# Reshaping a nanobody against RsbW

The target was the serine/threonine-protein kinase RsbW from Rhodococcus sp. OK302.

Target sequence: MLYRSTIEIPTHPAPFTTTALRELIAKLTRDCGVDADTTADLMLAINEAAIFLLSHAARDNVLKCQCALQTGVLRVMLATRMGSQIPPDPYSFELYLVRQLVDRMDLELHSESSASSPTAILVLEKVISRNAL

Starting nanobody, numbered sequentially along the chain: QVQLVESGGGLVQAGGSLRLSCAASGIHFFFYIMAWYRQDPGKQRALVARITSDGITDYDDSVKGRFTISRDNAKNTVHLQMNSLKPEDTAVYYCNAYSEILDRDYWGQGTQVTVSS

Predicted complex (target, then binder):
């Protein structure tokens, strides 16, 4: 089954809420019959990834989230403009945890112009095991 | 660093065929809409064909039935099979990758296609 969805999470005001993202993932995993352990791991991984990016995000921006589930592989792209030129630490504990819960995690920095802070992009991939229910 | 590298251009007789290829690196290819654009001398780039990550295609009317776009998500490549070429197909062809979430394009350096009478 092909599924594709996009949501945005405001970077301010704090505290951040990832409820919409978690609800999206819960719906995807439910509709695809994903087992409970994989669902819990995905929920935790995606929540930590979103909070990591939100903690580095520019004020008055959004965290953009794109999720796609195709042929047993869930792919999630999370992107936001950073609040500073200083790159996020790719070896932070939050990202260490995410790496343990998914099959692939990549953090990239993309500059649009020399005058603006870069866009941080975090991509997660997980092979999904189907549960017979 | 994002790189899109085109190949397969060249000189061909009218009625002939060429297969353009584009290899992408530095992007998460699955999240990108891939496309081929052409630029005629003195004109702006124009869309020729595009393909989504799940294989949905769109073509300019002038190439429908003659050109076929395809992609290989495992190899991070996109191709344009160009059949029944006409002299008016002569142009520089560019590979394009577009991210909807980033609202951002990346471009290759282009490959020349020349169709002689």

All structures and binding effects described here were predicted by computation, and none was measured.

## CDR1 and CDR3 against the target's strands

The first round combined F31R in the binder's CDR1 loop with E100Q in CDR3, and the variant showed poorer predicted binding than the starting design. F31 had rested against target Q66, R75, V76 and M77, while E100 had only grazed target R4. With both swaps, the binder could not be placed reliably. An arginine beside target R75 may have brought like charges together, but neither swap was tested alone. The starting design remained the template, the best design so far and the basis for the next round.

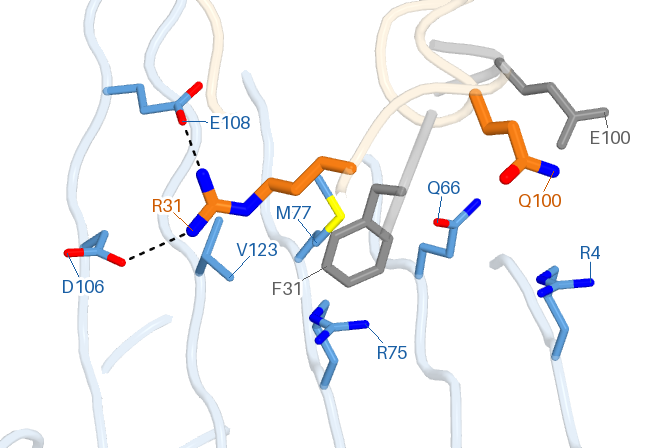
F31R and E100Q are shown with target R4, Q66, R75 and M77, with old side chains in gray, new ones in orange and target residues in blue. Dashes in these pictures mark polar contacts in a single prediction; some don't hold up in repeat predictions, and the text doesn't count them.

For F30W in CDR1, the predicted binding outlook was neutral. The phenylalanine had touched target A68, Q70 and R75, whereas the tryptophan kept only R75, and binder N73 picked up a contact with target Q70. The larger ring seemed to redistribute contacts without adding value, and the swap was not kept.

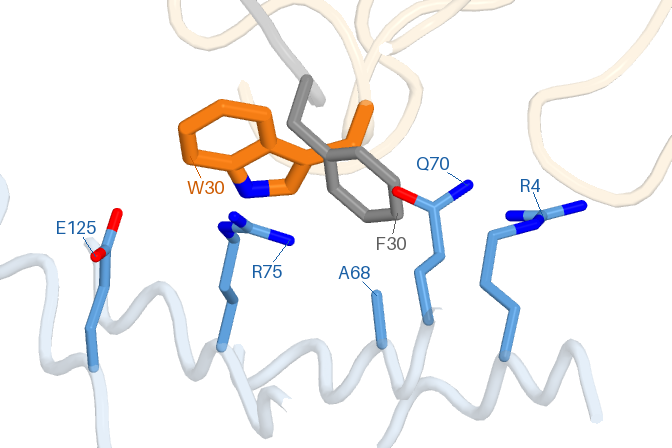
F30W is shown with target A68, Q70 and R75.

With G26R in CDR1 and E100W in CDR3, the next variant looked like a better binder than the template in the predictions. G26 had brushed target E108 and H110, and R26 found no lasting partner. W100, however, lay against target T6, K64 and Q66, and its backbone formed a hydrogen bond to that lysine. Binder F31 also gained target C67, and binder L102 gained target H110.

A broad indole ring can cover the carbon-rich stems of polar side chains, which makes W100 the more plausible contributor, although the round did not separate the swaps. Both entered the template.

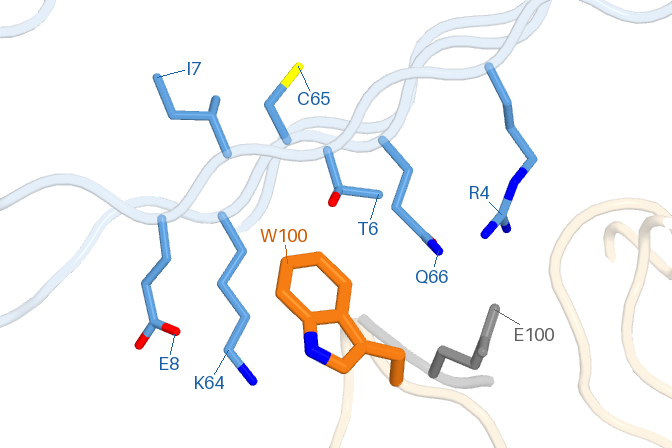
E100W is shown with target T6, E8, K64 and Q66.

## CDR2 and the target's loops

Given D54G in CDR2, the binder was expected to bind the target less well. The aspartate had leaned on target L2, which the glycine hardly reached. Removing the side chain may have cost that contact or made the loop more flexible. The template kept D54.

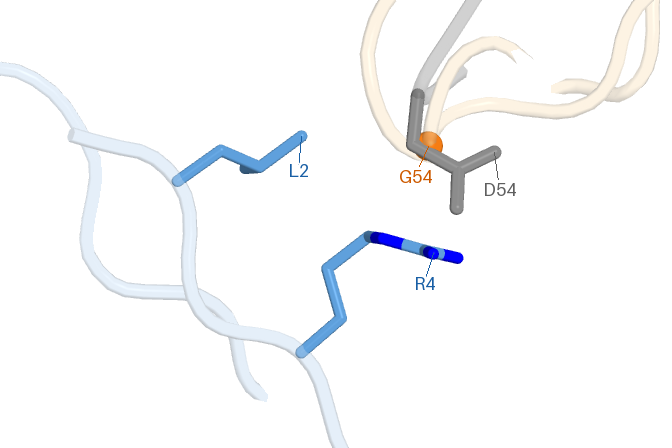
D54G is shown with target L2 and R4.

The R104K variant, altered in CDR3, showed essentially unchanged predicted binding. In this comparison the arginine lay against E112 in a target loop, and the lysine formed a salt bridge with it. Either positive side chain apparently suited this acidic neighbor, so the salt bridge brought no clear advantage. R104 stayed.

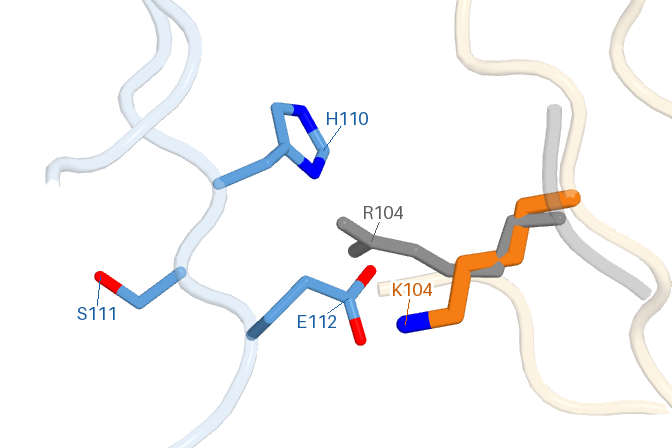
R104K is shown with target H110, S111 and E112.

For S53F in CDR2, the computed binding outlook was about the same as the template's. The serine's hydrogen bond to target R4 gave way to ring contacts with target R4 and A68. This looked like an even trade of a polar interaction for surface coverage, and the template retained S53.

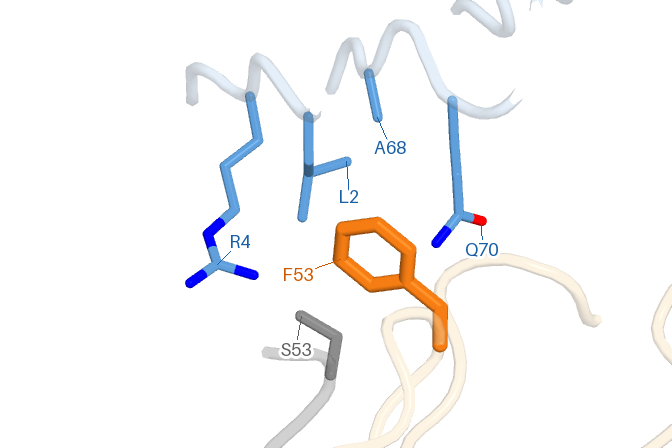
S53F is shown with target R4 and A68.

## The hydrophobic residues of CDR1 and CDR3

The F30I variant was modelled as a better binder than the template. F30 had touched target A68 and Q70 in this template, while the isoleucine touched only A68, so the contacts did not explain the gain. Together with the neutral tryptophan swap, the result suggested that this position needed no aromatic ring and might accommodate a compact side chain more easily. I30 was carried forward.

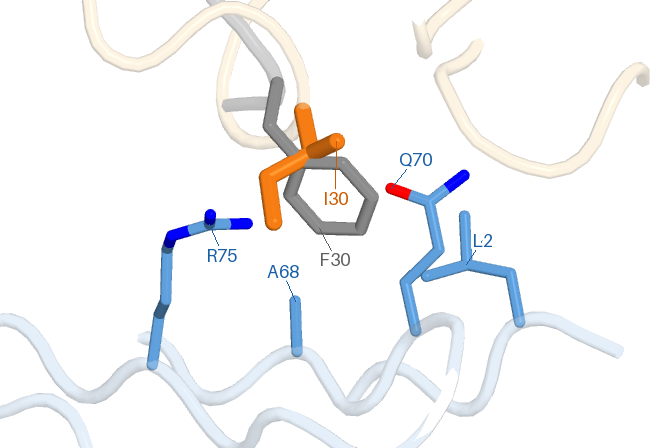
F30I is shown with target A68, Q70 and R75.

With F29V, one position earlier in CDR1, the binder was predicted to bind far worse. F29 had made no persistent contact with the target, yet the valine variant had no dependable placement on it. The ring may have supported the loop from within the nanobody, holding its neighbors in position. The swap was dropped.

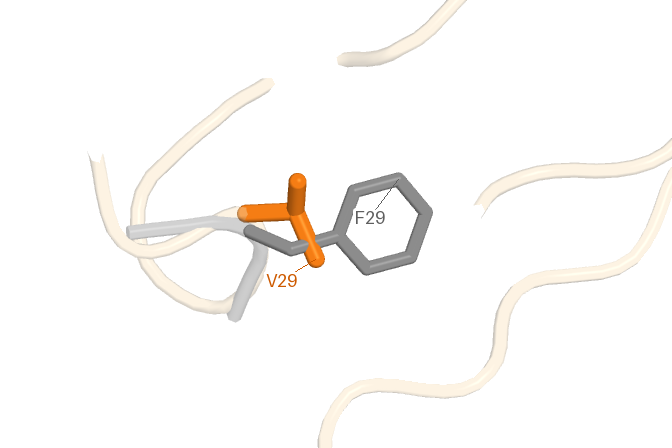
F29V is shown, with no target residue near enough to be drawn.

The F31Q variant showed far poorer predicted binding. In the template, F31 lay across target Q66, C67, A68, R75 and M77, and with glutamine the complex could no longer be modelled with confidence. That patch offered small nonpolar groups, a methionine and the stems of longer side chains, which probably suited a flat hydrophobic ring better than a polar amide. F31 stayed.

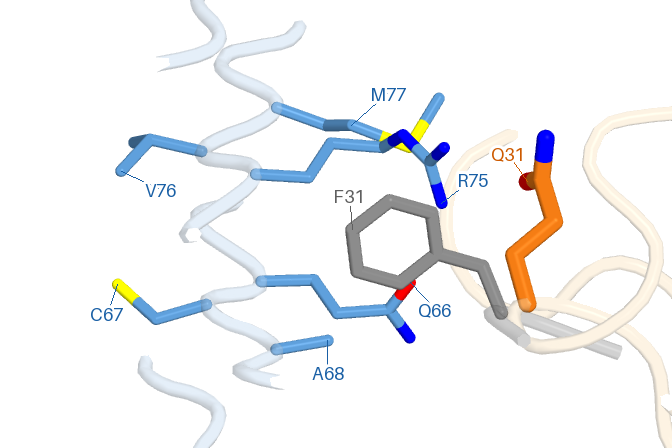
F31Q is shown with target Q66, C67, A68, R75 and M77.

For F31G, the predicted binding outlook was strongly negative. Glycine left no side chain to cover the patch around target A68 and M77, and no reliable binding arrangement emerged. Since this swap added no polar side chain, losing the ring seemed a likely common cause of the glycine and glutamine results. The template was unchanged.

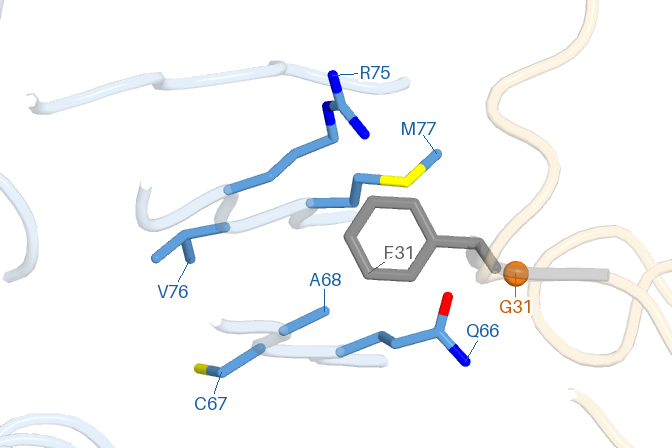
F31G is shown with target Q66, A68, R75 and M77.

In CDR3, the L102V variant looked like a worse binder than the template in the predictions. Valine touched target H110, T119 and I121, just as leucine had, while binder I30 gained target L2 and binder I101 gained target C65. These contacts did not account for the decline, though the shorter side chain may have fitted the same surface less snugly. L102 was retained.

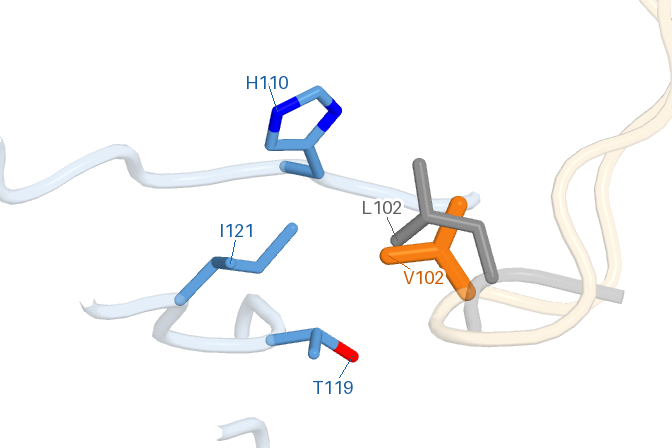
L102V is shown with target H110, T119 and I121.

Given F31I, back in CDR1, the binder was expected to bind the target far less well. The phenylalanine's spread over the strands bearing target Q66 and M77 gave way to an uncertain placement of the binder. Isoleucine is strongly hydrophobic, so that property alone appeared insufficient, and the ring's flatness and reach probably mattered too. The residue that had helped at binder position 30 was rejected at position 31.

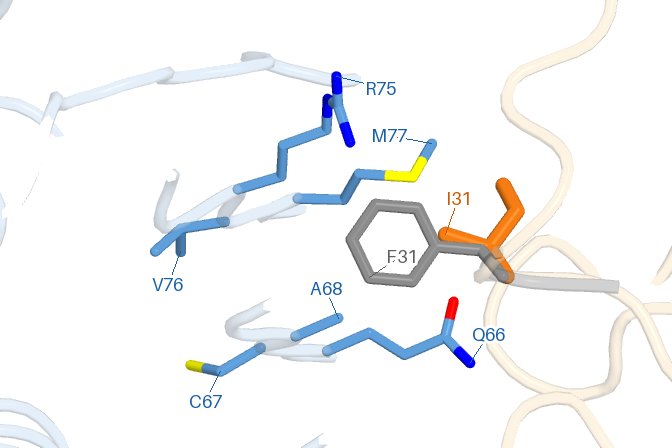
F31I is shown with target Q66, A68, R75 and M77, with the variant laid onto the earlier design's pose.

The I101Q variant, altered in CDR3, showed weaker computed binding. Isoleucine had nestled against target K64, M77 and A79. Glutamine kept the latter two and formed a hydrogen bond to target Q66, but binder H28 lost its hydrogen bond to target E108. The new bond apparently could not repay that loss and the cost of putting an amide against nonpolar residues. The template kept I101.

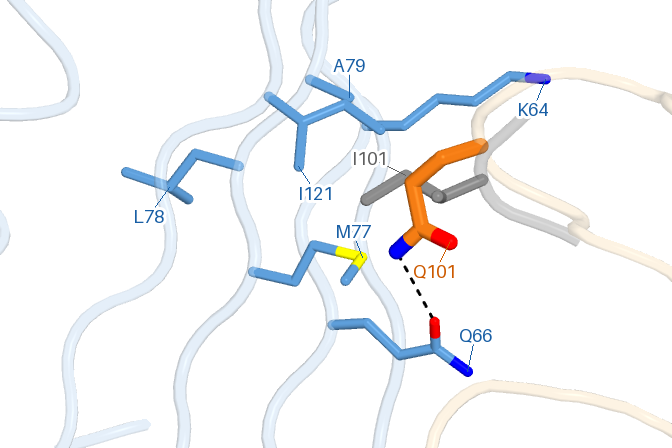
I101Q is shown with target K64, Q66, M77 and A79.

## In and around the contacts with the target's sheet

For Y32A in CDR1, the predicted binding outlook was positive. Neither tyrosine nor alanine touched the target consistently. Elsewhere, binder H28 settled against target E108, while binder I101 lost its contact with target K64. Binder R104 lost a salt bridge to target E112 that had appeared in only some earlier models. Removing the bulky tyrosine may have let the loops sit differently, but no direct contact explained the gain. A32 joined the template.

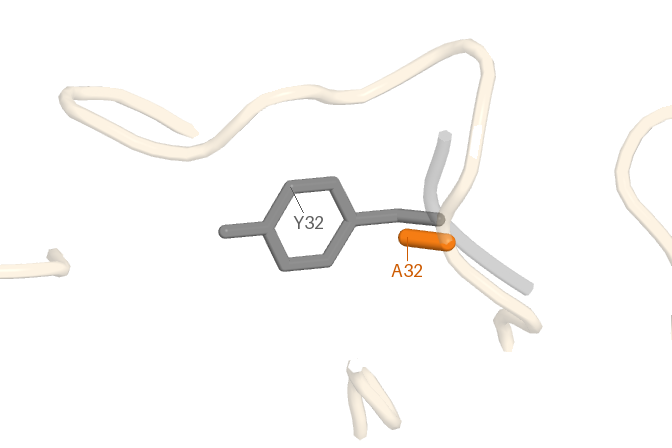
Y32A is shown, with no target residue close enough to appear.

The H28F variant, also in CDR1, was modelled as a far worse binder than the template. Histidine had rested against target M77, E108 and V123 and formed a hydrogen bond to the glutamate, whereas phenylalanine held no stable contact. Binder I27, I30 and I101 gained target V123, Q70 and K64, respectively, without making up the difference. Phenylalanine lacks the ring nitrogens that let histidine donate a hydrogen bond, which probably made it a poor partner for a carboxylate. H28 stayed.

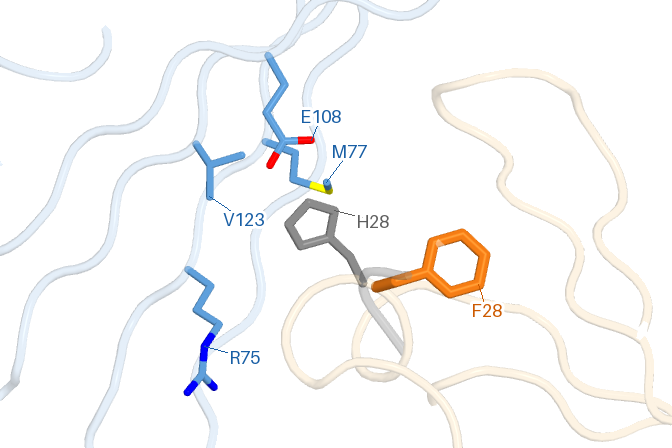
H28F is shown with target M77, E108 and V123.

With L102N in CDR3, the binder was predicted to bind more weakly. Asparagine preserved leucine's contacts with target T119 and I121 but lost target H110, and binder I30 lost target R75. Binder I101 gained target K64 and C65, and binder R104 formed a hydrogen bond to the backbone of target S111. Read alongside the valine result, this suggested that position 102 benefited from leucine's combination of reach and hydrophobic bulk. The swap was set aside.

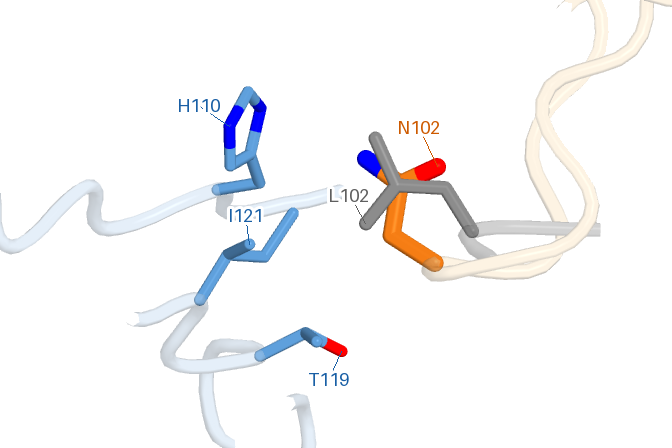
L102N is shown with target H110, T119 and I121.

The round pairing F31W in CDR1 with S53R in CDR2 gave a variant with far poorer predicted binding. In the template, F31 covered the patch around target A68 and M77, and S53 formed a hydrogen bond to target R4. After the swaps, the binder's position was too uncertain to assign contacts. Tryptophan may have been too large, or the new arginine may have repelled target R4, but their effects could not be separated. Neither was kept.

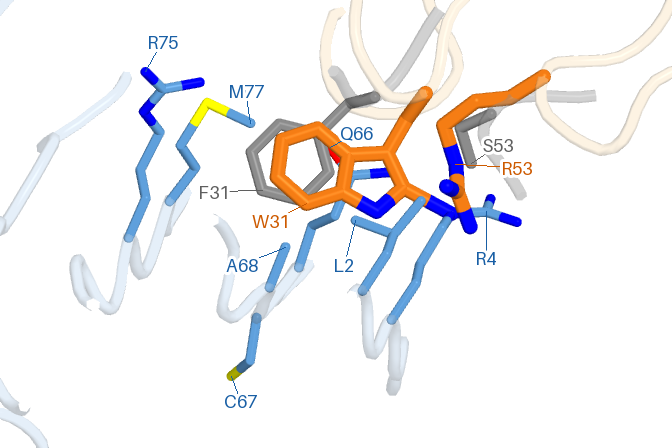
F31W and S53R are shown with target R4, Q66, A68, R75 and M77.

## The interface as a whole

The best design carried G26R, F30I, Y32A and E100W. It was predicted to bind far better than the starting nanobody, and its interface was modelled with confidence.

Final sequence: QVQLVESGGGLVQAGGSLRLSCAASRIHFIFAIMAWYRQDPGKQRALVARITSDGITDYDDSVKGRFTISRDNAKNTVHLQMNSLKPEDTAVYYCNAYSWILDRDYWGQGTQVTVSS

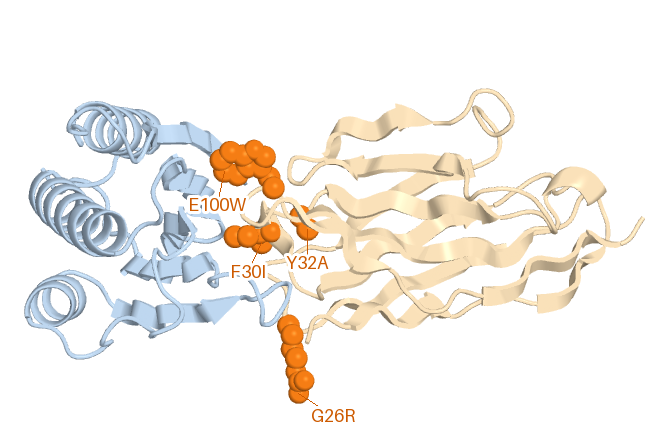
The whole final complex is shown with the target in pale blue, the binder in pale orange and the side chains that differ from the start as orange spheres.

The predictions favored a binder that covered the target's strands with CDR1 and CDR3. In CDR1, that meant phenylalanine at position 31, lying over target Q66, C67, A68, R75 and M77, and a hydrogen-bonding histidine at position 28, facing target E108. In CDR3, it meant a hydrophobic isoleucine at 101 against target M77 and A79, and leucine at 102 against target H110, T119 and I121. The broad ring of binder W100 covered target T6, E8, K64 and Q66, although its benefit was seen only together with G26R.

Around these contacts, the predictions favored a compact isoleucine at binder position 30, a small alanine at 32, and keeping F29 and D54. Binder position 53 tolerated phenylalanine and position 104 tolerated lysine, without gain. The swaps to avoid, by these predictions, were those that removed the ring at binder position 29 or 31, took away the hydrogen-bond donor at 28, put a polar amide at 101 or 102, shortened the leucine at 102, or stripped the side chain from 54.